# Substitutions across an antibody's interface with HK97 gp10 family phage protein

The target is an HK97 gp10 family phage protein, and the binder is an antibody Fv with a heavy chain and a light chain.

Target sequence: MPVAVKLKGVEQEFAKKDRELTKFVNTSMRARAFQALGELKRVTPVDTGRARNSWSISKSGSYFRSSLGGVGSISPELLQPPSSLKIESLYVTNGVNYIDKLNAGSSQQAPSRFIESTVLRYFDIEGLVYLEVT

Starting antibody, the first incumbent: VH: EVKLVESGGGLVQPGGSLKLSCAASGITFSKFEMSWVRQTPEKRLEWVAYISASGSYTYYPDTVKGRFTISRDNAKNSLYLQMSSLRSEDTAMYYCAREPSVLGRKWQGAVWGAGTTVTVSS VL: DIQMTQSPSSLSASLGGKVTITCKASQDVYETLAWYQHKPGKGPRLLIQYDEFLQPDIPSRFTGSGSGRDYSFSISNLEPEDIAIYYCLQWYSGRTFGGGTQLEIK

Computed backbone of the complex, before any changes:
Amino acid sequence: MPVAVKLKGVEQEFAKKDRELTKFVNTSMRARAFQALGELKRVTPVDTGRARNSWSISKSGSYFRSSLGGVGSISPELLQPPSSLKIESLYVTNGVNYIDKLNAGSSQQAPSRFIESTVLRYFDIEGLVYLEVT
Amino acid sequence: EVKLVESGGGLVQPGGSLKLSCAASGITFSKFEMSWVRQTPEKRLEWVAYISASGSYTYYPDTVKGRFTISRDNAKNSLYLQMSSLRSEDTAMYYCAREPSVLGRKWQGAVWGAGTTVTVSS
Amino acid sequence: DIQMTQSPSSLSASLGGKVTITCKASQDVYETLAWYQHKPGKGPRLLIQYDEFLQPDIPSRFTGSGSGRDYSFSISNLEPEDIAIYYCLQWYSGRTFGGGTQLEIK
Repeated sequence: MPVAVKLKGVEQEFAKKDRELTKFVNTSMRARAFQALGELKRVTPVDTGRARNSWSISKSGSYFRSSLGGVGSISPELLQPPSSLKIESLYVTNGVNYIDKLNAGSSQQAPSRFIESTVLRYFDIEGLVYLEVT
Repeated sequence: EVKLVESGGGLVQPGGSLKLSCAASGITFSKFEMSWVRQTPEKRLEWVAYISASGSYTYYPDTVKGRFTISRDNAKNSLYLQMSSLRSEDTAMYYCAREPSVLGRKWQGAVWGAGTTVTVSS
Repeated sequence: DIQMTQSPSSLSASLGGKVTITCKASQDVYETLAWYQHKPGKGPRLLIQYDEFLQPDIPSRFTGSGSGRDYSFSISNLEPEDIAIYYCLQWYSGRTFGGGTQLEIK
């Protein structure tokens, strides 16, 4: 089963009245999400490299990749400069049909729930993001 | 006023151990990520430990991994660095640092202590 | 490990002038880059976070810009209190300081 991890920022709601604070919070959320994406690529079990290389991040929960050896896992809309960056929610996704079995601990290379534990390393700041796994 | 005060520095022999402490005041300590940073005698800065606000995640560079342990006691508003297997290259000024964050709809800037000196010498 | 190459190692400039310091990362750091000022006898002072965001109480004559691997930091209208060592820091993966730039005012 493919996986989508939804990231939401609580502080973004508080920042809406202040243009500079909104830019800061959006940039911070993007940076932490990119860190989580990079770490997921490093810790995901490797056989052919397909699962590891199928991680992506976008503003859409329906954007999935399952390509072997692919690059460009960041949707272009997230590469906008801070002045143009608008983020309500981010989705870290993997389109490989066995990724859920890897997350259940089917490989000795990673424990069960390694996806959640990895993402929470970068979103362990109260009031910044609530993690939702769908 | 936000204040960070380091303590526990001193002279120690190679192979020895030392525990640094940092007392925080004037902040909601549990809401902030914290770090230890050192400046070598050559005036280079090195990030030596990071800890998340809850304490659930820590990070160390390879130069100190396995020898240094960062920890926090949020009830006491205190940050710690346990150093062991000390080497002469660990000689530095050690700083406690609060990472910047957004709290209460306000931008909370970074805060640093004045540092505590660790000298590792025979 | 992400290495940061900071240039130049030292600078000399006149009061009221402008200086620019650069940092190049060994890989993309996606604006997860900060600029610090450090004076003897004090802790480092964060000036700019996430490439361009000034910290509270930092004057707007300090600016940062860049993307990908290439980042710049500038001080305009130089004042005597700007004499310090300046460092970039990437914290995208690990945390790595640049080698530092000593600024002198002539």

Residues are numbered sequentially along each chain. The structures are modelled, and every effect on binding comes from a calculation on the interface, not from an experiment.

## The second loops: CDR-H2 and CDR-L2

Step 1 combines heavy-chain S54W in CDR-H2 with light-chain E52D in CDR-L2. In the incumbent, S54 hydrogen-bonds to target D124, and E52 packs against target P82. Relative to the incumbent, the predicted affinity of this pair for the target is lowered. W54 still reaches D124, now with a hydrogen bond from its own backbone, while the shorter D52 only grazes target K23. The modelled pose shifts, and heavy-chain K31 loses its salt bridge with target E126. Probably the bulky indole fits poorly where a small serine sat, but the pair leaves the blame unassigned. The incumbent stays.

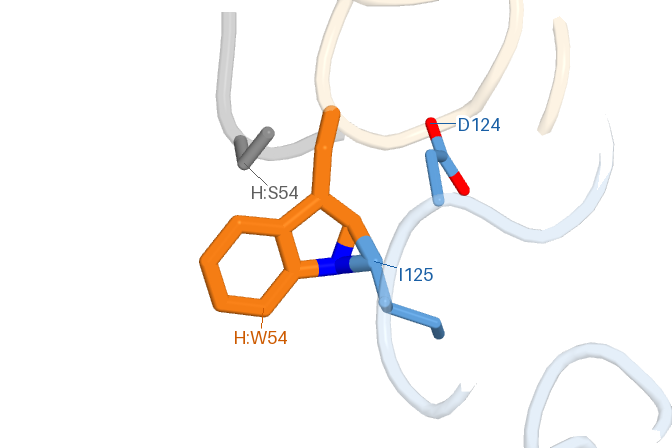
Heavy-chain S54W near target D124 and I125, with the old side chain in gray, the new one in orange and the target's residues in blue. Dashes in these pictures mark polar contacts in a single prediction; the description keeps to bonds found in a majority of the models.

Step 2 pairs heavy-chain Y57F in CDR-H2 with light-chain E52D. Y57 packs on target R121, and E52 again lies against P82. With both substitutions in place, the target is predicted to be engaged far worse than by the incumbent, which is kept. The model no longer places the binder reliably, so there are no new contacts to interpret. Y57F removes only a hydroxyl and E52D only shortens an acid; why the predicted loss is so large remains unclear.

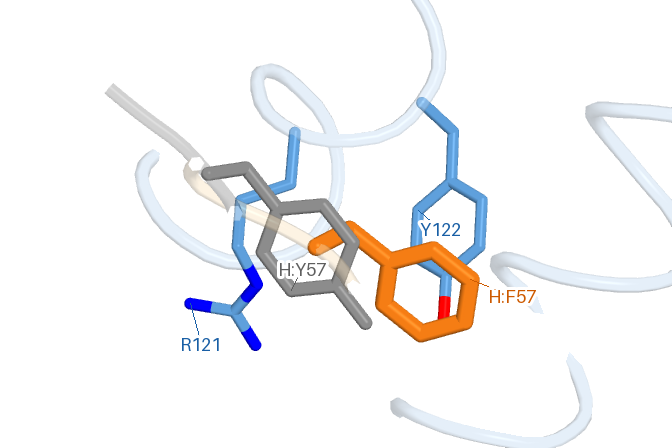
Heavy-chain Y57F near target R121 and Y122.

## The first loops: CDR-L1 and CDR-H1

Step 3 makes two neighboring changes in CDR-L1, light-chain Y30R and E31V. Y30 packs on target F34 and I74, while E31 forms a salt bridge with target R30. If the binder is given both, it will likely bind the target far worse, so the incumbent is unchanged. Again the model finds no dependable placement. A plausible reason is charge: the pair adds a positive residue and removes a negative one near the basic R30.

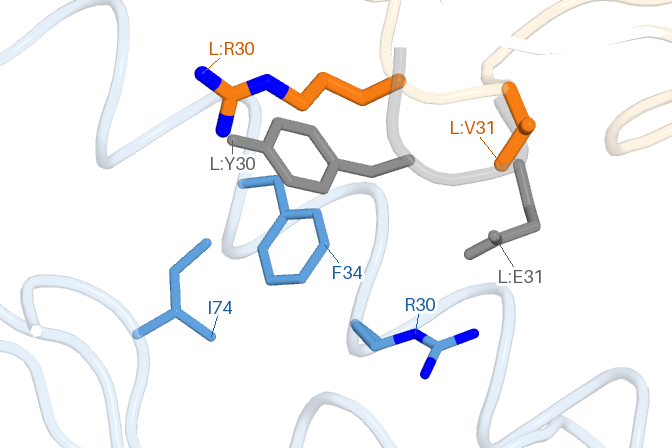
Light-chain Y30R and E31V near target R30, F34 and I74.

Step 4 joins heavy-chain E33Q in CDR-H1 to light-chain E31Y in CDR-L1. E33 forms a salt bridge with target R32 and packs on target I125; E31 holds its salt bridge with R30. For this variant, predicted target affinity is higher than the incumbent's, and it becomes the new incumbent. Q33 has no lasting contact with the target. Y31, however, packs on T27, R30, A31 and F34, and its side chain hydrogen-bonds to R30 and to the backbone of L78 and Q80. Light-chain E52 also gains a salt bridge with K23. A large aromatic side chain with a polar hydroxyl plausibly suits this mixed surface, though the two substitutions are not separated.

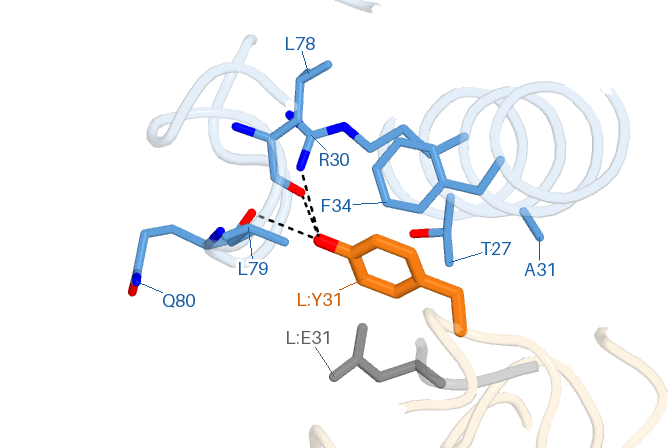
Light-chain E31Y near target T27, R30, A31, F34, L78, L79 and Q80.

## CDR-H2 with the light-chain loops

Step 5 brings together heavy-chain Y50A in CDR-H2 and light-chain F53W in CDR-L2. Y50 makes only slight contact with target R121, whereas F53 packs on K23, F24 and T27. The verdict on this variant is a severely impaired binder, by prediction, and the incumbent remains. A50 has no steady contact, and W53 keeps only F24. The larger tryptophan may be harder to accommodate than phenylalanine, but the loss of Y50 could matter as well.

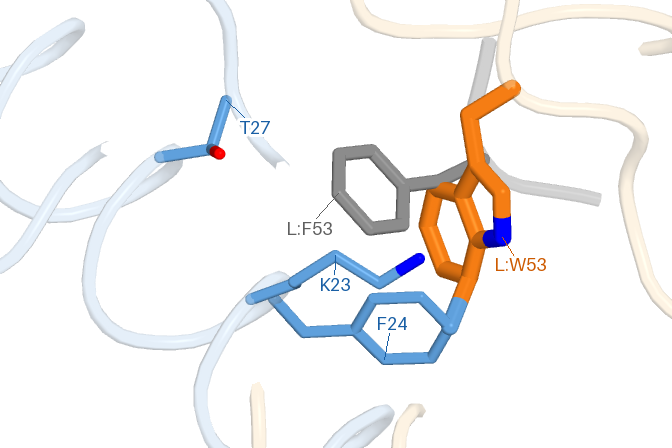
Light-chain F53W near target K23, F24 and T27.

Step 6 changes heavy-chain Y57G and light-chain Y31I together. Y57 packs on R121; Y31 supplies the broad set of contacts described in step 4. Relative to the incumbent, predicted affinity is greatly lowered, and the pair is dropped. No reliable pose emerges. Glycine has no side chain to cover R121, and isoleucine can neither hydrogen-bond through its side chain nor offer an aromatic ring, so both changes may contribute.

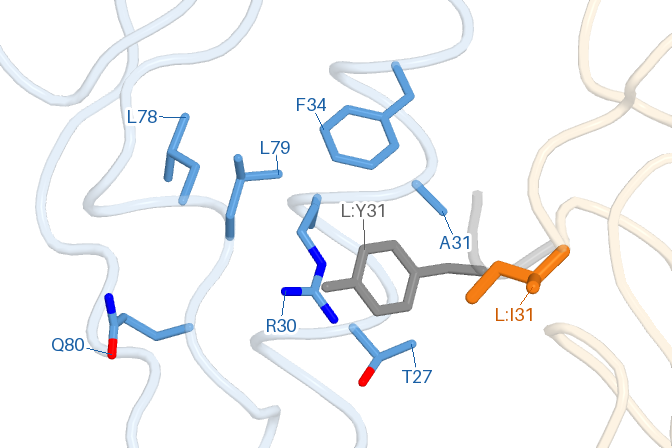
Light-chain Y31I near target T27, R30, A31, F34, L78, L79 and Q80.

## CDR-H1 and CDR-L2 away from direct contact

Step 7 is a single substitution, heavy-chain Q33A in CDR-H1. Q33 has no steady contact with the target. With Q33A in place, the target is predicted to be engaged worse than by the incumbent, which stays. A33 makes no steady contact either, so the modelled contacts do not explain the drop.

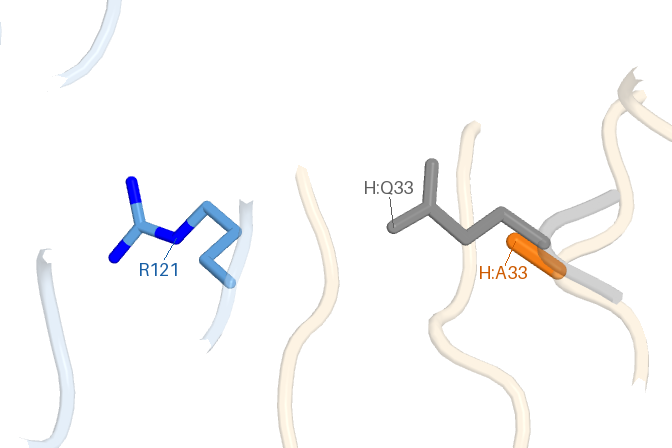
Heavy-chain Q33A, with target R121 nearby.

Step 8 is also a single substitution, light-chain D51N in CDR-L2. D51 has no steady target contact. If the binder is given D51N, it will likely bind the target better, and this variant is the new incumbent. N51 does not touch the target steadily either. Elsewhere, light-chain Y31 moves from T27, R30 and A31 toward P81 and P82, and heavy-chain V102 in CDR-H3 gains a contact with E11. The substitution removes a negative charge, but no direct contact shows why that would help.

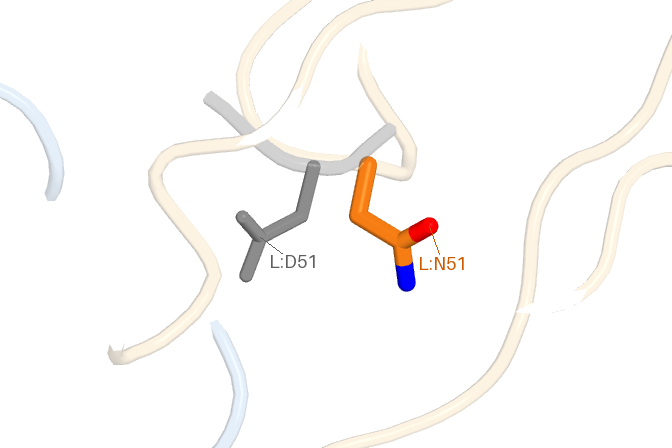
Light-chain D51N, with no target residue close enough to be drawn.

## CDR-H3 and the neighboring CDR-H2

Step 9 introduces heavy-chain R105S in CDR-H3, where R105 packs on target F14. For this variant, predicted target affinity is similar to the incumbent's, so nothing is carried forward. S105 still packs on F14, and its side chain hydrogen-bonds to F14's backbone. The new polar contact may offset the loss of arginine's longer side chain.

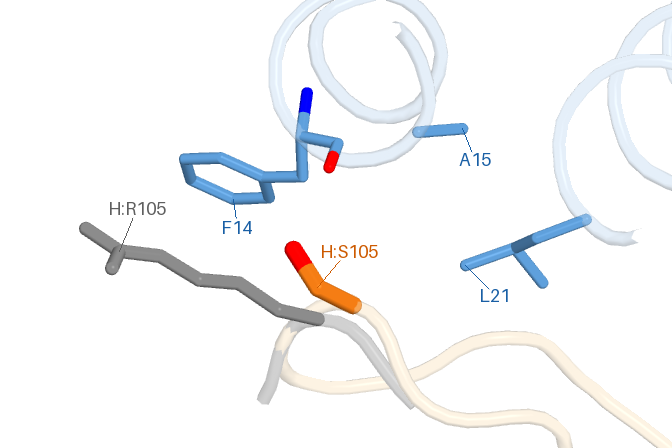
Heavy-chain R105S near target F14, A15 and L21.

Step 10 combines heavy-chain Y57L with light-chain F53V. Y57 packs on R121, and F53 packs on K23, F24, T27 and P82. The verdict, again a prediction, is an equivalent binder, and the incumbent is retained. L57 turns to target Y122 while heavy-chain S56 takes up contact with R121; V53 keeps K23 and F24 but not T27 or P82. Both replacements remain hydrophobic, which may preserve enough packing.

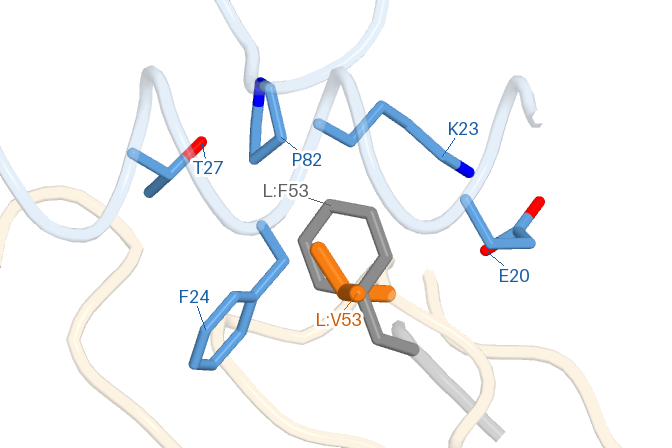
Light-chain F53V near target E20, K23, F24, T27 and P82.

Step 11 makes heavy-chain S52L in CDR-H2, where S52 only brushes target D124. Relative to the incumbent, predicted affinity is neither raised nor lowered, and the incumbent holds. L52 packs on both R121 and D124. Since these are charged residues, a greasy leucine may gain little from the added contact.

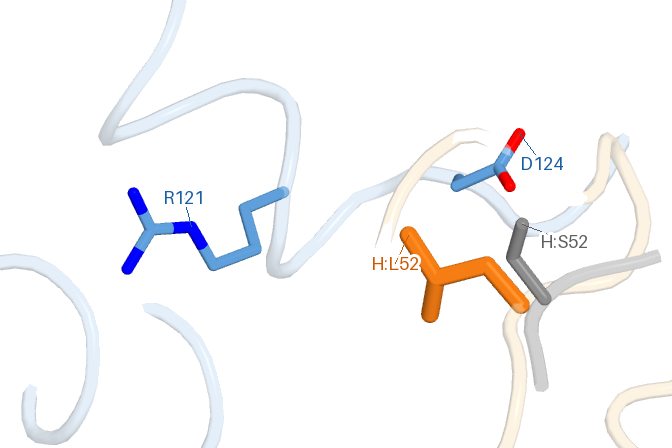
Heavy-chain S52L near target R121 and D124.

## The light-chain patch and CDR-H3 around F24

Step 12 places light-chain Y50F and Q55A together in CDR-L2. Y50 packs on target F24, T27, S28 and A31 and hydrogen-bonds to S28; Q55 has no steady contact. With both in place, the target is predicted to be engaged better than by the incumbent, and the pair is carried forward. F50 retains all four packing contacts without the hydrogen bond, A55 still makes no steady contact, and light-chain E52 gains a hydrogen bond to the backbone of S83. Packing may matter more than the lost hydroxyl at position 50, but Q55A could also contribute.

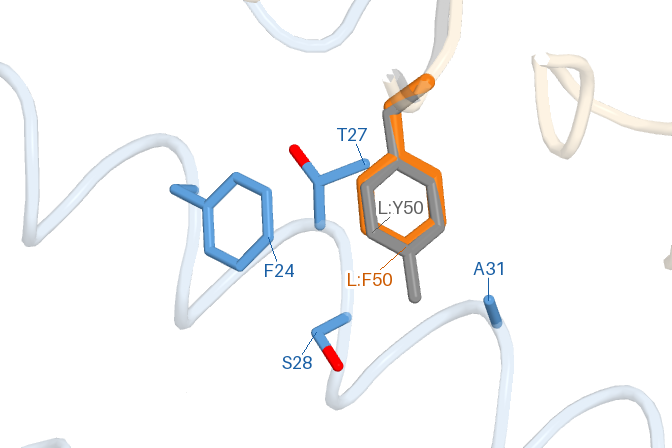
Light-chain Y50F near target F24, T27, S28 and A31.

Step 13 pairs heavy-chain W107F in CDR-H3 with light-chain T32V in CDR-L1. W107 packs on L21 and F24, and T32 lightly touches A31. If the binder is given both, it will likely bind the target no differently, so the incumbent remains. F107 keeps F24 but loses L21, which heavy-chain V102 now contacts; V32 packs on A31. Phenylalanine still presents an aromatic face, a likely reason the change is tolerated.

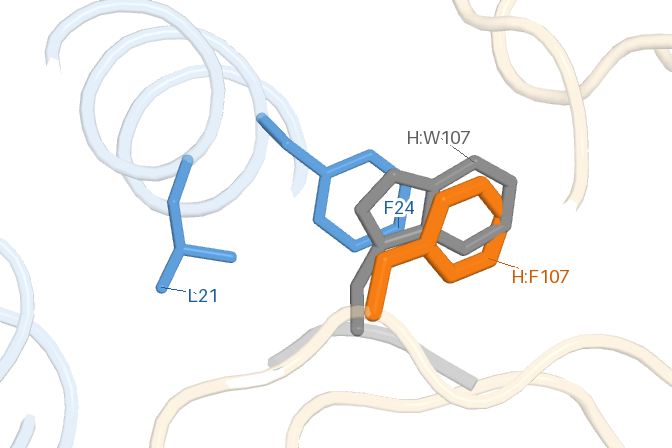
Heavy-chain W107F near target L21 and F24.

Step 14 sets light-chain F50Y beside F53H. F50 packs on F24, T27, S28 and A31, while F53 covers K23, F24, T27 and P82. For this variant, predicted target affinity is lower than the incumbent's, and the incumbent stands. Y50 regains the hydrogen bond to S28, yet H53 keeps only K23 and F24. Histidine's more polar ring may suit this greasy contact less well, though either substitution could be responsible.

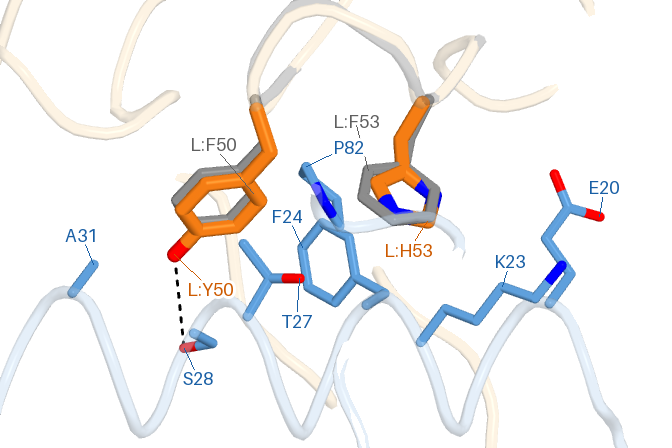
Light-chain F50Y and F53H near target E20, K23, F24, T27, S28, A31 and P82.

## CDR-H1 and CDR-H2 beside the basic residues

Step 15 joins heavy-chain Q33E to heavy-chain Y57W. Q33 makes faint contact with R32 and E126, and Y57 packs on R121. The verdict is an equivalent binder, by prediction, so the incumbent is kept. E33 forms a salt bridge with R32, and W57 packs on R121 and D124. The added charge pairing may be offset by nearby acidic E126, but the pair does not settle this.

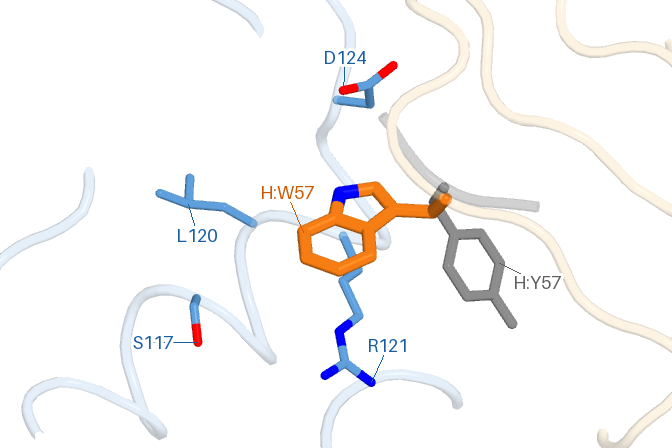
Heavy-chain Y57W near target S117, L120, R121 and D124.

The overall best is therefore the step 12 design, which carries heavy-chain E33Q and light-chain E31Y, D51N, Y50F and Q55A. It is predicted to bind far better than the starting antibody.

Best design: VH: EVKLVESGGGLVQPGGSLKLSCAASGITFSKFQMSWVRQTPEKRLEWVAYISASGSYTYYPDTVKGRFTISRDNAKNSLYLQMSSLRSEDTAMYYCAREPSVLGRKWQGAVWGAGTTVTVSS VL: DIQMTQSPSSLSASLGGKVTITCKASQDVYYTLAWYQHKPGKGPRLLIQFNEFLAPDIPSRFTGSGSGRDYSFSISNLEPEDIAIYYCLQWYSGRTFGGGTQLEIK

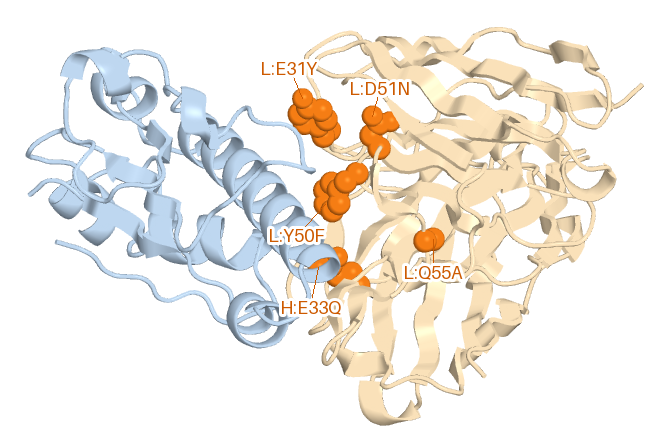
The whole final complex, with the target in pale blue, the binder in pale orange and the side chains that differ from the start as orange spheres.

## What this target wants from a binder

The predictions favor a light chain that covers the target's F24 region with hydrophobic side chains. Position 50 appears to prefer phenylalanine to tyrosine, though both comparisons include another substitution. Phenylalanine at 53 makes the widest contact; valine is tolerated in its pair, while the pairs containing tryptophan or histidine fare worse. At light-chain 31, tyrosine is the best-supported choice, and the pairs with valine or isoleucine do much worse.

On the heavy chain, V102 and W107 pack around F24, and phenylalanine at 107 seems acceptable. Position 57 needs a side chain that can cover the R121 area: leucine and tryptophan hold up in their pairs, while glycine and, less explicably, phenylalanine appear in much weaker ones. Small S54, hydrogen-bonded to D124, is worth keeping, as is light-chain E52, although neither is tested alone.

Basic residues on the target do not automatically call for acids on the binder. Light-chain D51N is predicted to help by itself, and restoring glutamate at heavy-chain 33 brings no predicted gain in its pair. Alanine there is unfavorable even without a contact to explain it, so a residue that seems idle still deserves its own test.